Target, a GDSL esterase/lipase from Pentapetalae: MNGRRFVVANVGPIGCIPYERSINQLKEGKCVDLAENLSTQYNAQLKDLLAELNDNLHGATFVLANVYDLVSEIITNYAKYGFRTASTACCGDGGEYAGIIPCGPISTLCSDRYKHVFWDPNHPSEATNIILAKQLVDGDNTYVSPINLRQLRDL
Starting design, a 65-residue minibinder: FRPAPLEEISDDELIEVVLEFLRAYQDGRPASARTIRDDGEPSIAFFAADGDLDDLAAFLRERAR

Folding the sequences together gives this model.
Amino acid sequence: MNGRRFVVANVGPIGCIPYERSINQLKEGKCVDLAENLSTQYNAQLKDLLAELNDNLHGATFVLANVYDLVSEIITNYAKYGFRTASTACCGDGGEYAGIIPCGPISTLCSDRYKHVFWDPNHPSEATNIILAKQLVDGDNTYVSPINLRQLRDL
Amino acid sequence: FRPAPLEEISDDELIEVVLEFLRAYQDGRPASARTIRDDGEPSIAFFAADGDLDDLAAFLRERAR
């Protein structure tokens, strides 16, 4: 028996999505502090839980996918990853960040979706998701711990 | 999500499995065990942590037994 293998993604930076920025009329570079504080408190407890499960359930391996820190890094340093904006949705309408009205058939669409961290008010773009997936599979322990997903597959 | 034995997941399939999980996770679809096996072989199960942490802990302990 090779044991059971688990990947648990934490809560992402939900206070930083274009919807939250738009509905709360946030200044550029700001997130909803209450949502971020609740998320980081939950994520700290989740990290401790998975560490305890790994220590006590010897037939299983639990990997934390730290989506919170990974998406936060991309949002903060979006130009490093080739993006033009991390605040404005490509597909959406309303407010400063195109974040109030959901993406639909008649929505305003940006001309350069591969330059947006966010596709719509609530979702990362495909370009962002490719970066996330590559980091979870092959990245170091900053964003995926105690091992990455390639190492988890290969156990 | 296609079930497969863990040892048969190619490098390209691993990226696609993770992409499929990320899309589901971001859509807020109900948290559920995703398994890539269909014959009793070991698999990777993917979860999105949300809701009550004590419930998640109990669920993960049960699944790991």

Everything here, structures and outcomes alike, was computed; no binding was measured in the lab.

The site on the target combines an edge and a groove. The edge is a strand, Arg4 to Ala9, and the binder's second strand (Ser43 to Phe47) lies alongside it, joined through backbone hydrogen bonds. On one side, the binder's first helix sets Leu14, Ile15, Val18, Leu19 and Leu22 against target helices around Ala133, Val137 and Leu149. On the other, its second helix places Leu53, Ala57 and Leu60 near Tyr42, Leu46, Leu49 and Leu53 of the target. Charge frames this greasy middle: the target offers Arg150 and Arg153 near one end of the binder's first helix, Glu52 beside its second, and Arg4 at the start of the strand.

The first variant combined I9M, Q26K and R61K. Ile9, in the loop before helix 1, touched the target's Arg153 and bonded to it through its backbone. Gln26, late in helix 1, bonded to Asn129 and met His123 and Pro124. Arg61, on helix 2, formed a salt bridge with Glu52 and lay against Leu53 of the target. Predicted binding was essentially unchanged, so the working design stayed as it was. Met9 kept both contacts, Lys26 only grazed His123, and Lys61 held Leu53 but not the salt bridge. The surface apparently tolerates these losses.

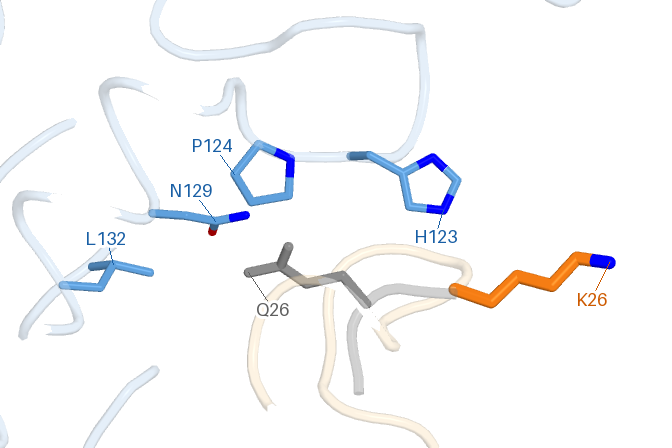
Close-up of Q26K, with the old side chain in gray, the new one in orange and the target's His123, Pro124, Asn129 and Leu132 in blue. Dashes in these pictures mark polar contacts in a single prediction; the text counts only contacts that most of the models share.

The second variant paired Q26K with D27N. Asp27, next to Gln26 on helix 1, made a hydrogen bond to the target's His123. Again the score hardly moved, and neither swap was carried forward. Lys26 now rested against His123, while Asn27 lost its bond and had only slight contact with Ile17 and Asn122. Removing the negative charge at 27 was probably tolerable because this is the rim of the interface.

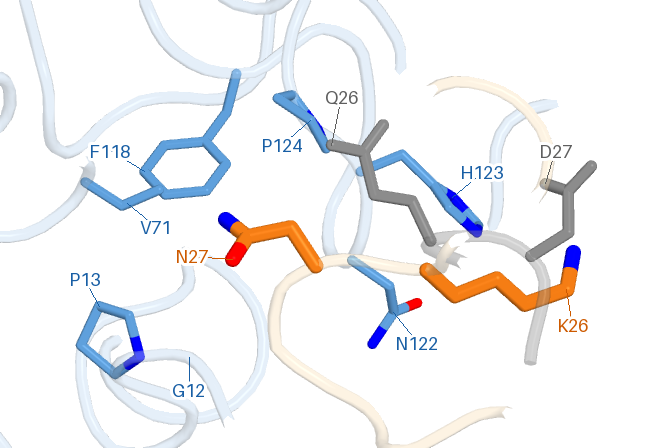
Close-up of Q26K and D27N, with the target's Gly12, Pro13, Val71, Phe118, Asn122, His123 and Pro124.

Another variant carried I9K, V18F and L22F. Val18 and Leu22 sit on the greasy face of helix 1, where Val18 touched the target's Ala133, Val137 and Leu149, and Leu22 touched Leu132 and Ala133. By the score it was on a par with the working design, which was kept. Lys9 lost its hold on Arg153. Phe18 met Ala133 and Leu136, and Phe22 met Asn129. The salt bridges from the binder's Asp11 disappeared, though Asp12 formed one with Arg150. Phenylalanine is bulkier but still nonpolar, which may be why the helix accepted it.

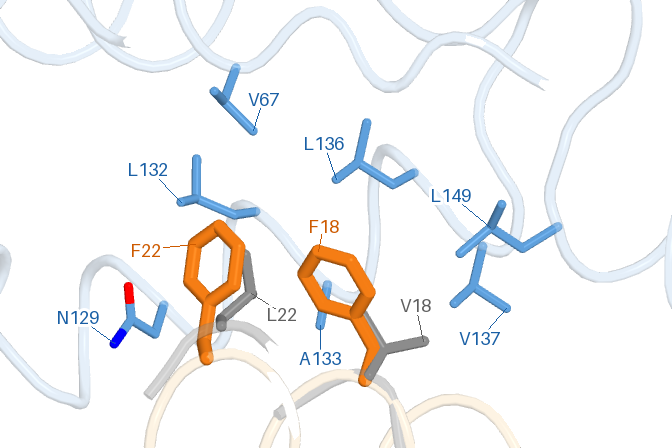
Close-up of V18F and L22F, with the target's Val67, Asn129, Leu132, Ala133, Leu136, Val137 and Leu149.

Then came F21L, Y25Q and D38G. On helix 1, Phe21 touched the target's Ala9, while Tyr25 covered Ala9 and Val67 and its side chain bonded to the backbone of Asn10 and Gly12. Asp38, in the loop between the strands, touched nothing steadily. This variant was superior by the score and became the new working design. Leu21 only brushed Ala9, and Gln25 kept just the bond to the backbone of Asn10. With fewer contacts than before, the modelled interface doesn't explain the gain, and the three swaps can't be separated.

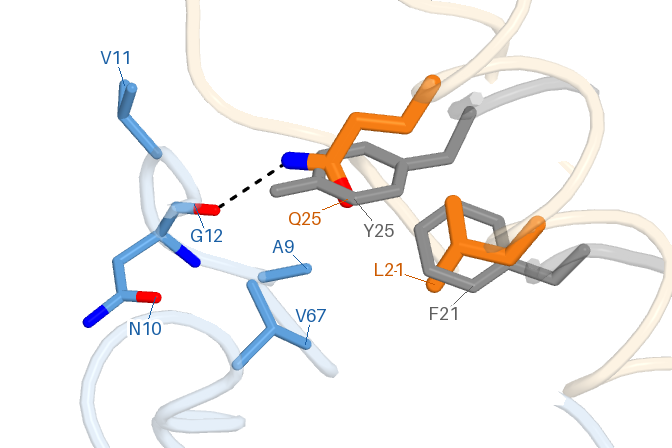
Close-up of Y25Q and F21L, with the target's Ala9, Asn10, Val11, Gly12 and Val67.

On that new base, a variant brought F46I, L60R and R63K. Phe46, on strand 2, covered the target's Val7. Leu60, on helix 2, nestled against Leu53 and Phe62, and Arg63 touched Phe6 while its backbone bonded to Arg4. The modelled interface deteriorated badly, and the swaps were dropped. Ile46 still covered Val7 and Arg60 gained a salt bridge with Glu52, but Lys63 lost Phe6. One likely cost is the charge placed at 60, where a nonpolar side chain had met nonpolar neighbors.

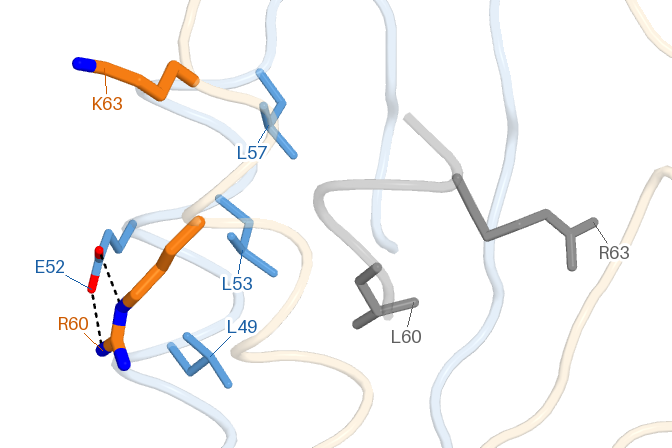
Close-up of L60R and R63K, with the old binder laid onto the new pose and the target's Leu49, Glu52, Leu53 and Leu57.

L19H, E41W and F47L were tried together. Leu19, on helix 1, touched the target's Asn129, Ile130 and Ala133. Glu41, in the loop before strand 2, was only near Arg4. Phe47, on strand 2, covered Phe6 and shared backbone bonds with Val7 and Ala9. The variant was inferior by the score and was set aside. His19 held nothing steadily, Trp41 moved onto Arg153, and Leu47 kept the backbone bonds but traded Phe6 for Val8. Polar histidine is probably a poor match for the greasy patch under position 19.

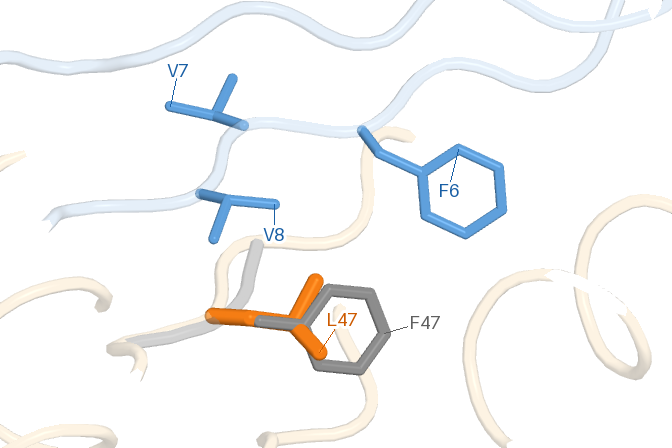
Close-up of F47L, with the target's Phe6, Val7 and Val8.

S10A and D11Q changed the start of helix 1. Ser10 came only close to the target's Arg153, while Asp11 formed salt bridges with both Arg150 and Arg153. Predicted binding was reduced, and the working design stood. Neither Ala10 nor Gln11 made a steady contact, and Ile9 also lost its hold on Arg153. Glutamine has no charge to offer two arginines, which probably accounts for part of the drop.

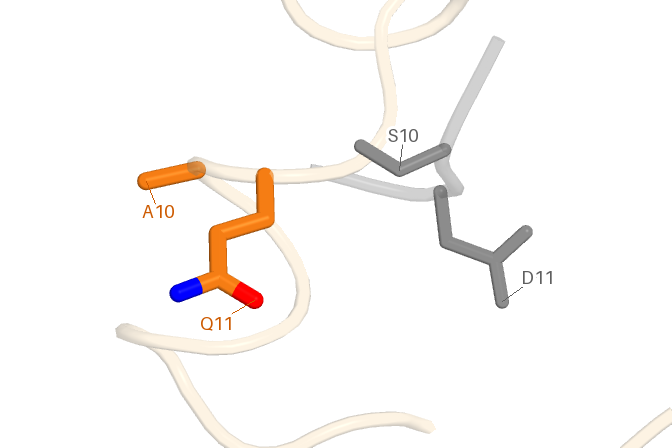
Close-up of D11Q and S10A, with the old binder laid onto the new pose and no target residue close enough to be drawn.

The next pair, A31T and R37L, lay away from the main contacts. Ala31, in the loop after helix 1, and Arg37, on strand 1, had no steady partner on the target. This variant is expected to help, and both swaps were carried forward. Thr31 and Leu37 made no steady contact either, but the binder's Glu41 now formed a salt bridge with Arg4 and touched Gly3. Removing a positive charge from the region near Arg4 may have contributed, though the pair was never split.

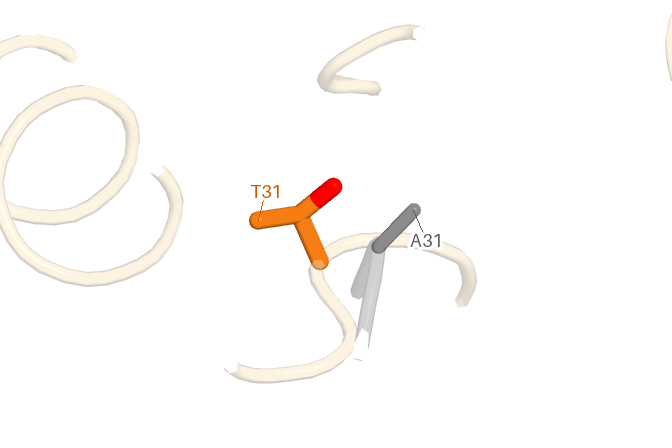
Close-up of A31T, with no target residue close enough to be drawn.

R34V, T35L and R63E followed. Arg34, in the loop before strand 1, and Thr35, on that strand, had no steady contact, while Arg63 lay against the target's Phe6. The score came out level, so nothing was adopted. The binder shifted in the model: Val34 reached Val8, Leu35 reached Val7, and Glu63 formed a salt bridge with Arg4 while keeping Phe6. Opposite charges suit position 63 here, but helix 1 lost contacts in the shift, which may have offset the gains.

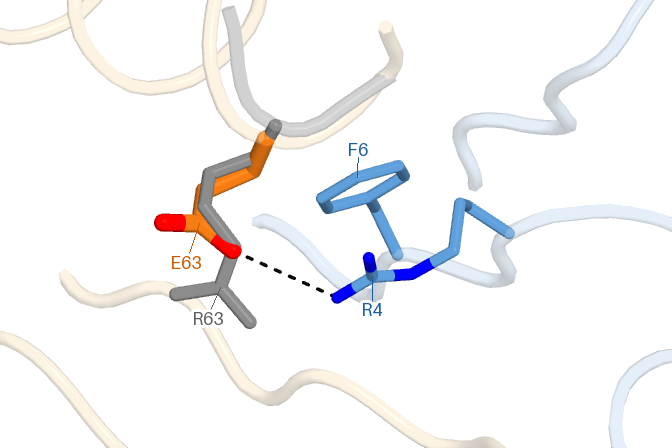
Close-up of R63E, with the target's Arg4 and Phe6.

A variant with R29P and L53V touched both helices' surroundings. Arg29, in the loop after helix 1, met nothing on the target, while Leu53, on helix 2, filled a spot between Tyr42, Gln45 and Leu46. Predicted binding fell sharply, and both were discarded. Pro29 also met nothing, and Val53 lost Leu46. Valine's smaller side chain fills less of the pocket, but that modest loss seems too small to explain the whole fall.

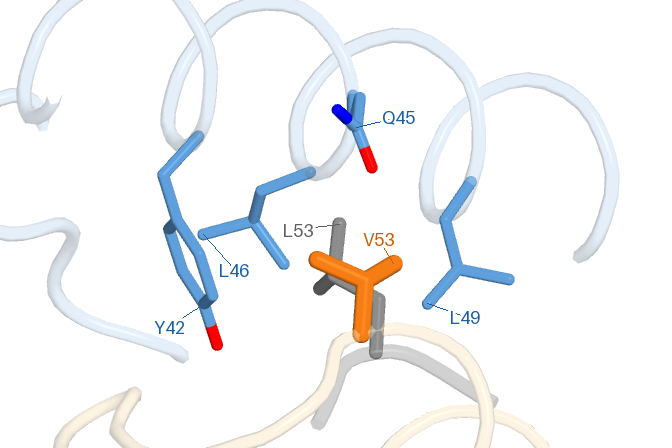
Close-up of L53V, with the target's Tyr42, Gln45, Leu46 and Leu49.

Position 53 came up again in L22A, D27E and L53M. In the working design Leu22 touched the target's Leu132 and Ala133, Asp27 bonded to His123, and Leu53 sat against Tyr42, Gln45 and Leu46. The variant was far inferior by the score and went no further. Met53 kept all three neighbors and added Leu49, but Ala22 barely reached Asn129 and Glu27 lost His123. The small alanine probably left greasy surface uncovered, though its share of the loss can't be isolated.

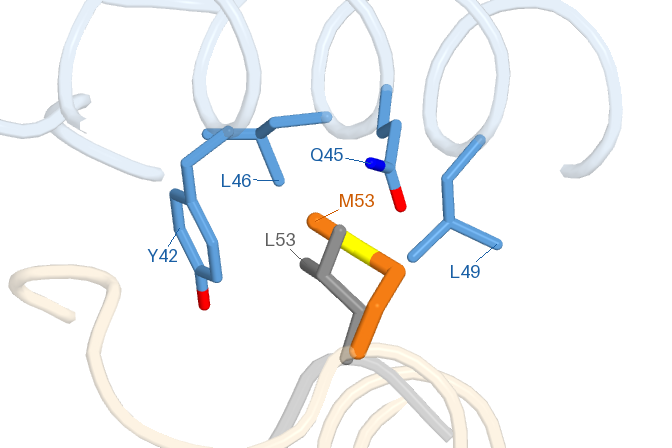
Close-up of L53M, with the target's Tyr42, Gln45, Leu46 and Leu49.

E41Y, A57F and R61V were combined next. Glu41 held its salt bridge with the target's Arg4, Ala57 on helix 2 rested on Leu49, and Arg61 paired with Glu52 while covering Leu53. This variant is expected to hurt, and by a wide margin, so the working design remained. The model couldn't place it on the target with any confidence, so its new contacts can't be read. Two swaps removed charges that had opposite partners, and the third put a bulky ring where a small alanine had fit; any of these could be to blame.

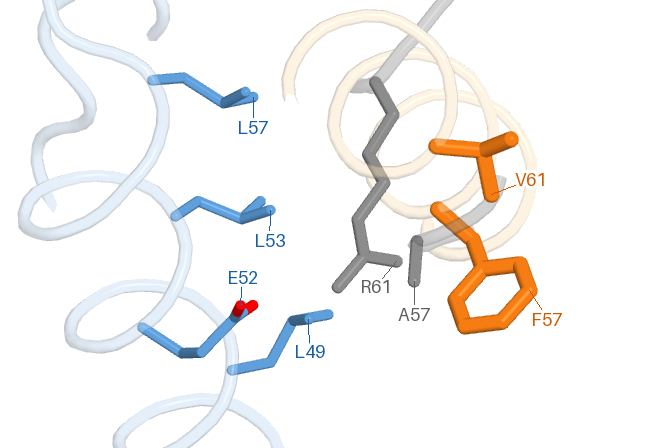
Close-up of R61V and A57F, with the variant laid onto the earlier design's pose and the target's Leu49, Glu52, Leu53 and Leu57.

R29P returned, this time with only T35L. Neither Arg29 nor Thr35 had a steady partner on the target. Predicted binding was greatly reduced, and neither swap was kept. Both new side chains were also without contacts, while Leu19 lost Ala133 and Gln25 lost its bond to the backbone of Asn10. Since T35L had already appeared in a variant that scored level, R29P is the likelier culprit; proline restricts the backbone, which may disturb the loop.

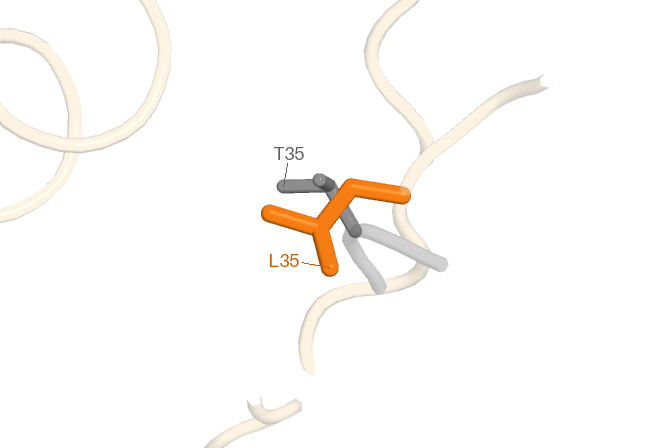
Close-up of T35L, with no target residue close enough to be drawn.

T35L was then combined with P30G and R63E. Pro30, in the loop after helix 1, and Thr35 had no steady contact, and Arg63 touched the target's Phe6. Here the modelled interface improved, and all three swaps entered the working design. Gly30 and Leu35 still touched nothing, Glu63 stayed on Phe6, and Leu60 gained Val8. These small changes don't clearly explain the gain, nor do they show which swap mattered.

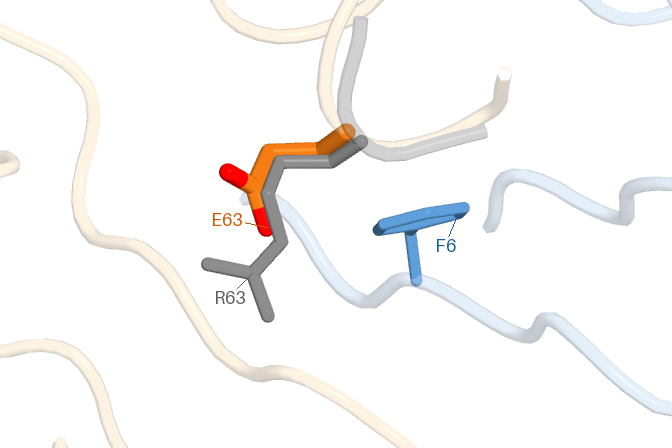
Close-up of R63E, with the target's Phe6.

D27R, R29P and L53V made up another variant. Asp27 bonded to the target's His123, Arg29 was free of contacts, and Leu53 now touched Tyr42, Gln45, Leu46 and Leu49. By the score the result was much worse, and the working design was retained. Arg27 barely met His123, Pro29 met nothing, and Val53 kept only Tyr42 and Gln45. The shorter valine again gave up greasy contact, but with R29P also present the blame is shared.

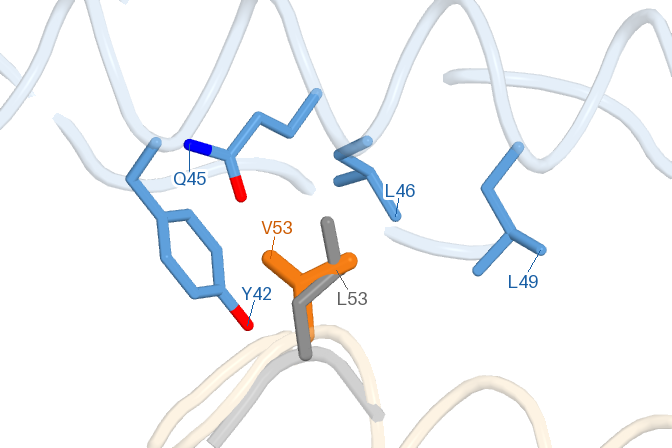
Close-up of L53V, with the target's Tyr42, Gln45, Leu46 and Leu49.

I9V, E41A and F46E changed the binder near both ends of the target's edge strand. Ile9 held Arg153 through a backbone bond, Glu41 lay against Gly3 and Arg4, and Phe46 covered Val7. Predicted binding dropped steeply, and the swaps were rejected. Val9 kept its backbone bond, but Ala41 and Glu46 had no steady contact, the pose shifted, and Ser43 lost its backbone bond with Gly3. A charged glutamate is probably a poor replacement for a greasy ring over Val7.

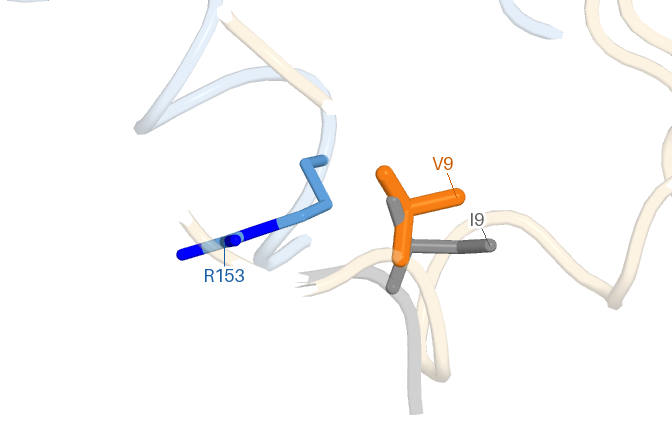
Close-up of I9V, with the target's Arg153.

The best design overall is therefore the one that took in P30G, T35L and R63E, on top of F21L, Y25Q, D38G, A31T and R37L. It is predicted to be far better than the starting design, and its modelled interface is confident.

Final design: FRPAPLEEISDDELIEVVLELLRAQQDGRGTSARLILGDGEPSIAFFAADGDLDDLAAFLREEAR

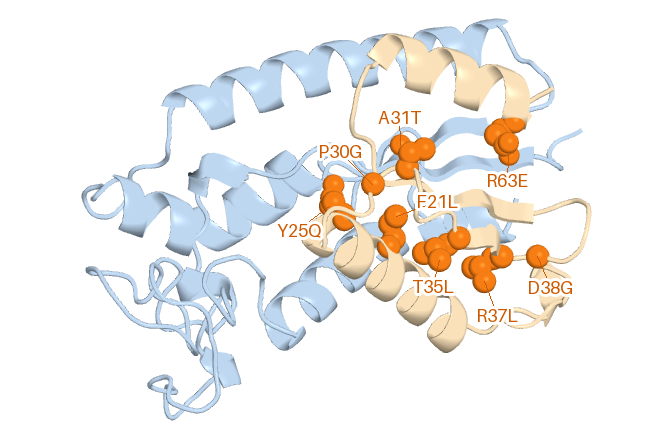
The whole final complex, with the target in pale blue, the binder in pale orange and the side chains that differ from the start as orange spheres.

What does this target want from a binder? The predictions favor a strand laid along Gly3 to Ala9, with backbone bonds from Ser43, Ala45 and Phe47 and nonpolar side chains at 46 and 47. Both groups of swaps that altered Phe46 scored far worse, and the one that altered Phe47 scored worse, but always in company.

Helix 1 needs a nonpolar face at 14, 15, 18, 19 and 22. Phenylalanine was tolerated at 18 and 22, whereas histidine at 19 and alanine at 22 lost contacts in variants that fared worse. Helix 2 needs leucine at 53 and 60 and a small residue at 57. Valine and methionine at 53, arginine at 60 and phenylalanine at 57 appeared only in variants that scored far worse, though never alone.

Around that core, charge should answer charge. An acid at 11 suits Arg150 and Arg153, although one variant lost those bridges and scored level while Asp12 made a substitute. Glu41 suits the area around Arg4, and tryptophan, tyrosine and alanine there all came in losing groups. Arg61 suits Glu52; lysine was tolerated there, while valine came in a group that failed badly. Position 63 accepted glutamate. The rim is more forgiving: lysine at 26 cost little, as did asparagine at 27, though glutamate and arginine at 27 sat in poor combinations.

The clearest thing to avoid lies outside the contacts. Proline at 29 was present in three variants, and all three were predicted to be far worse. By contrast, several swaps with no steady target contact, at 30, 31, 35, 37 and 38, were part of the gains. The predictions favor keeping the contact core greasy, matching the charges at its edges, and treating the loops as part of the design.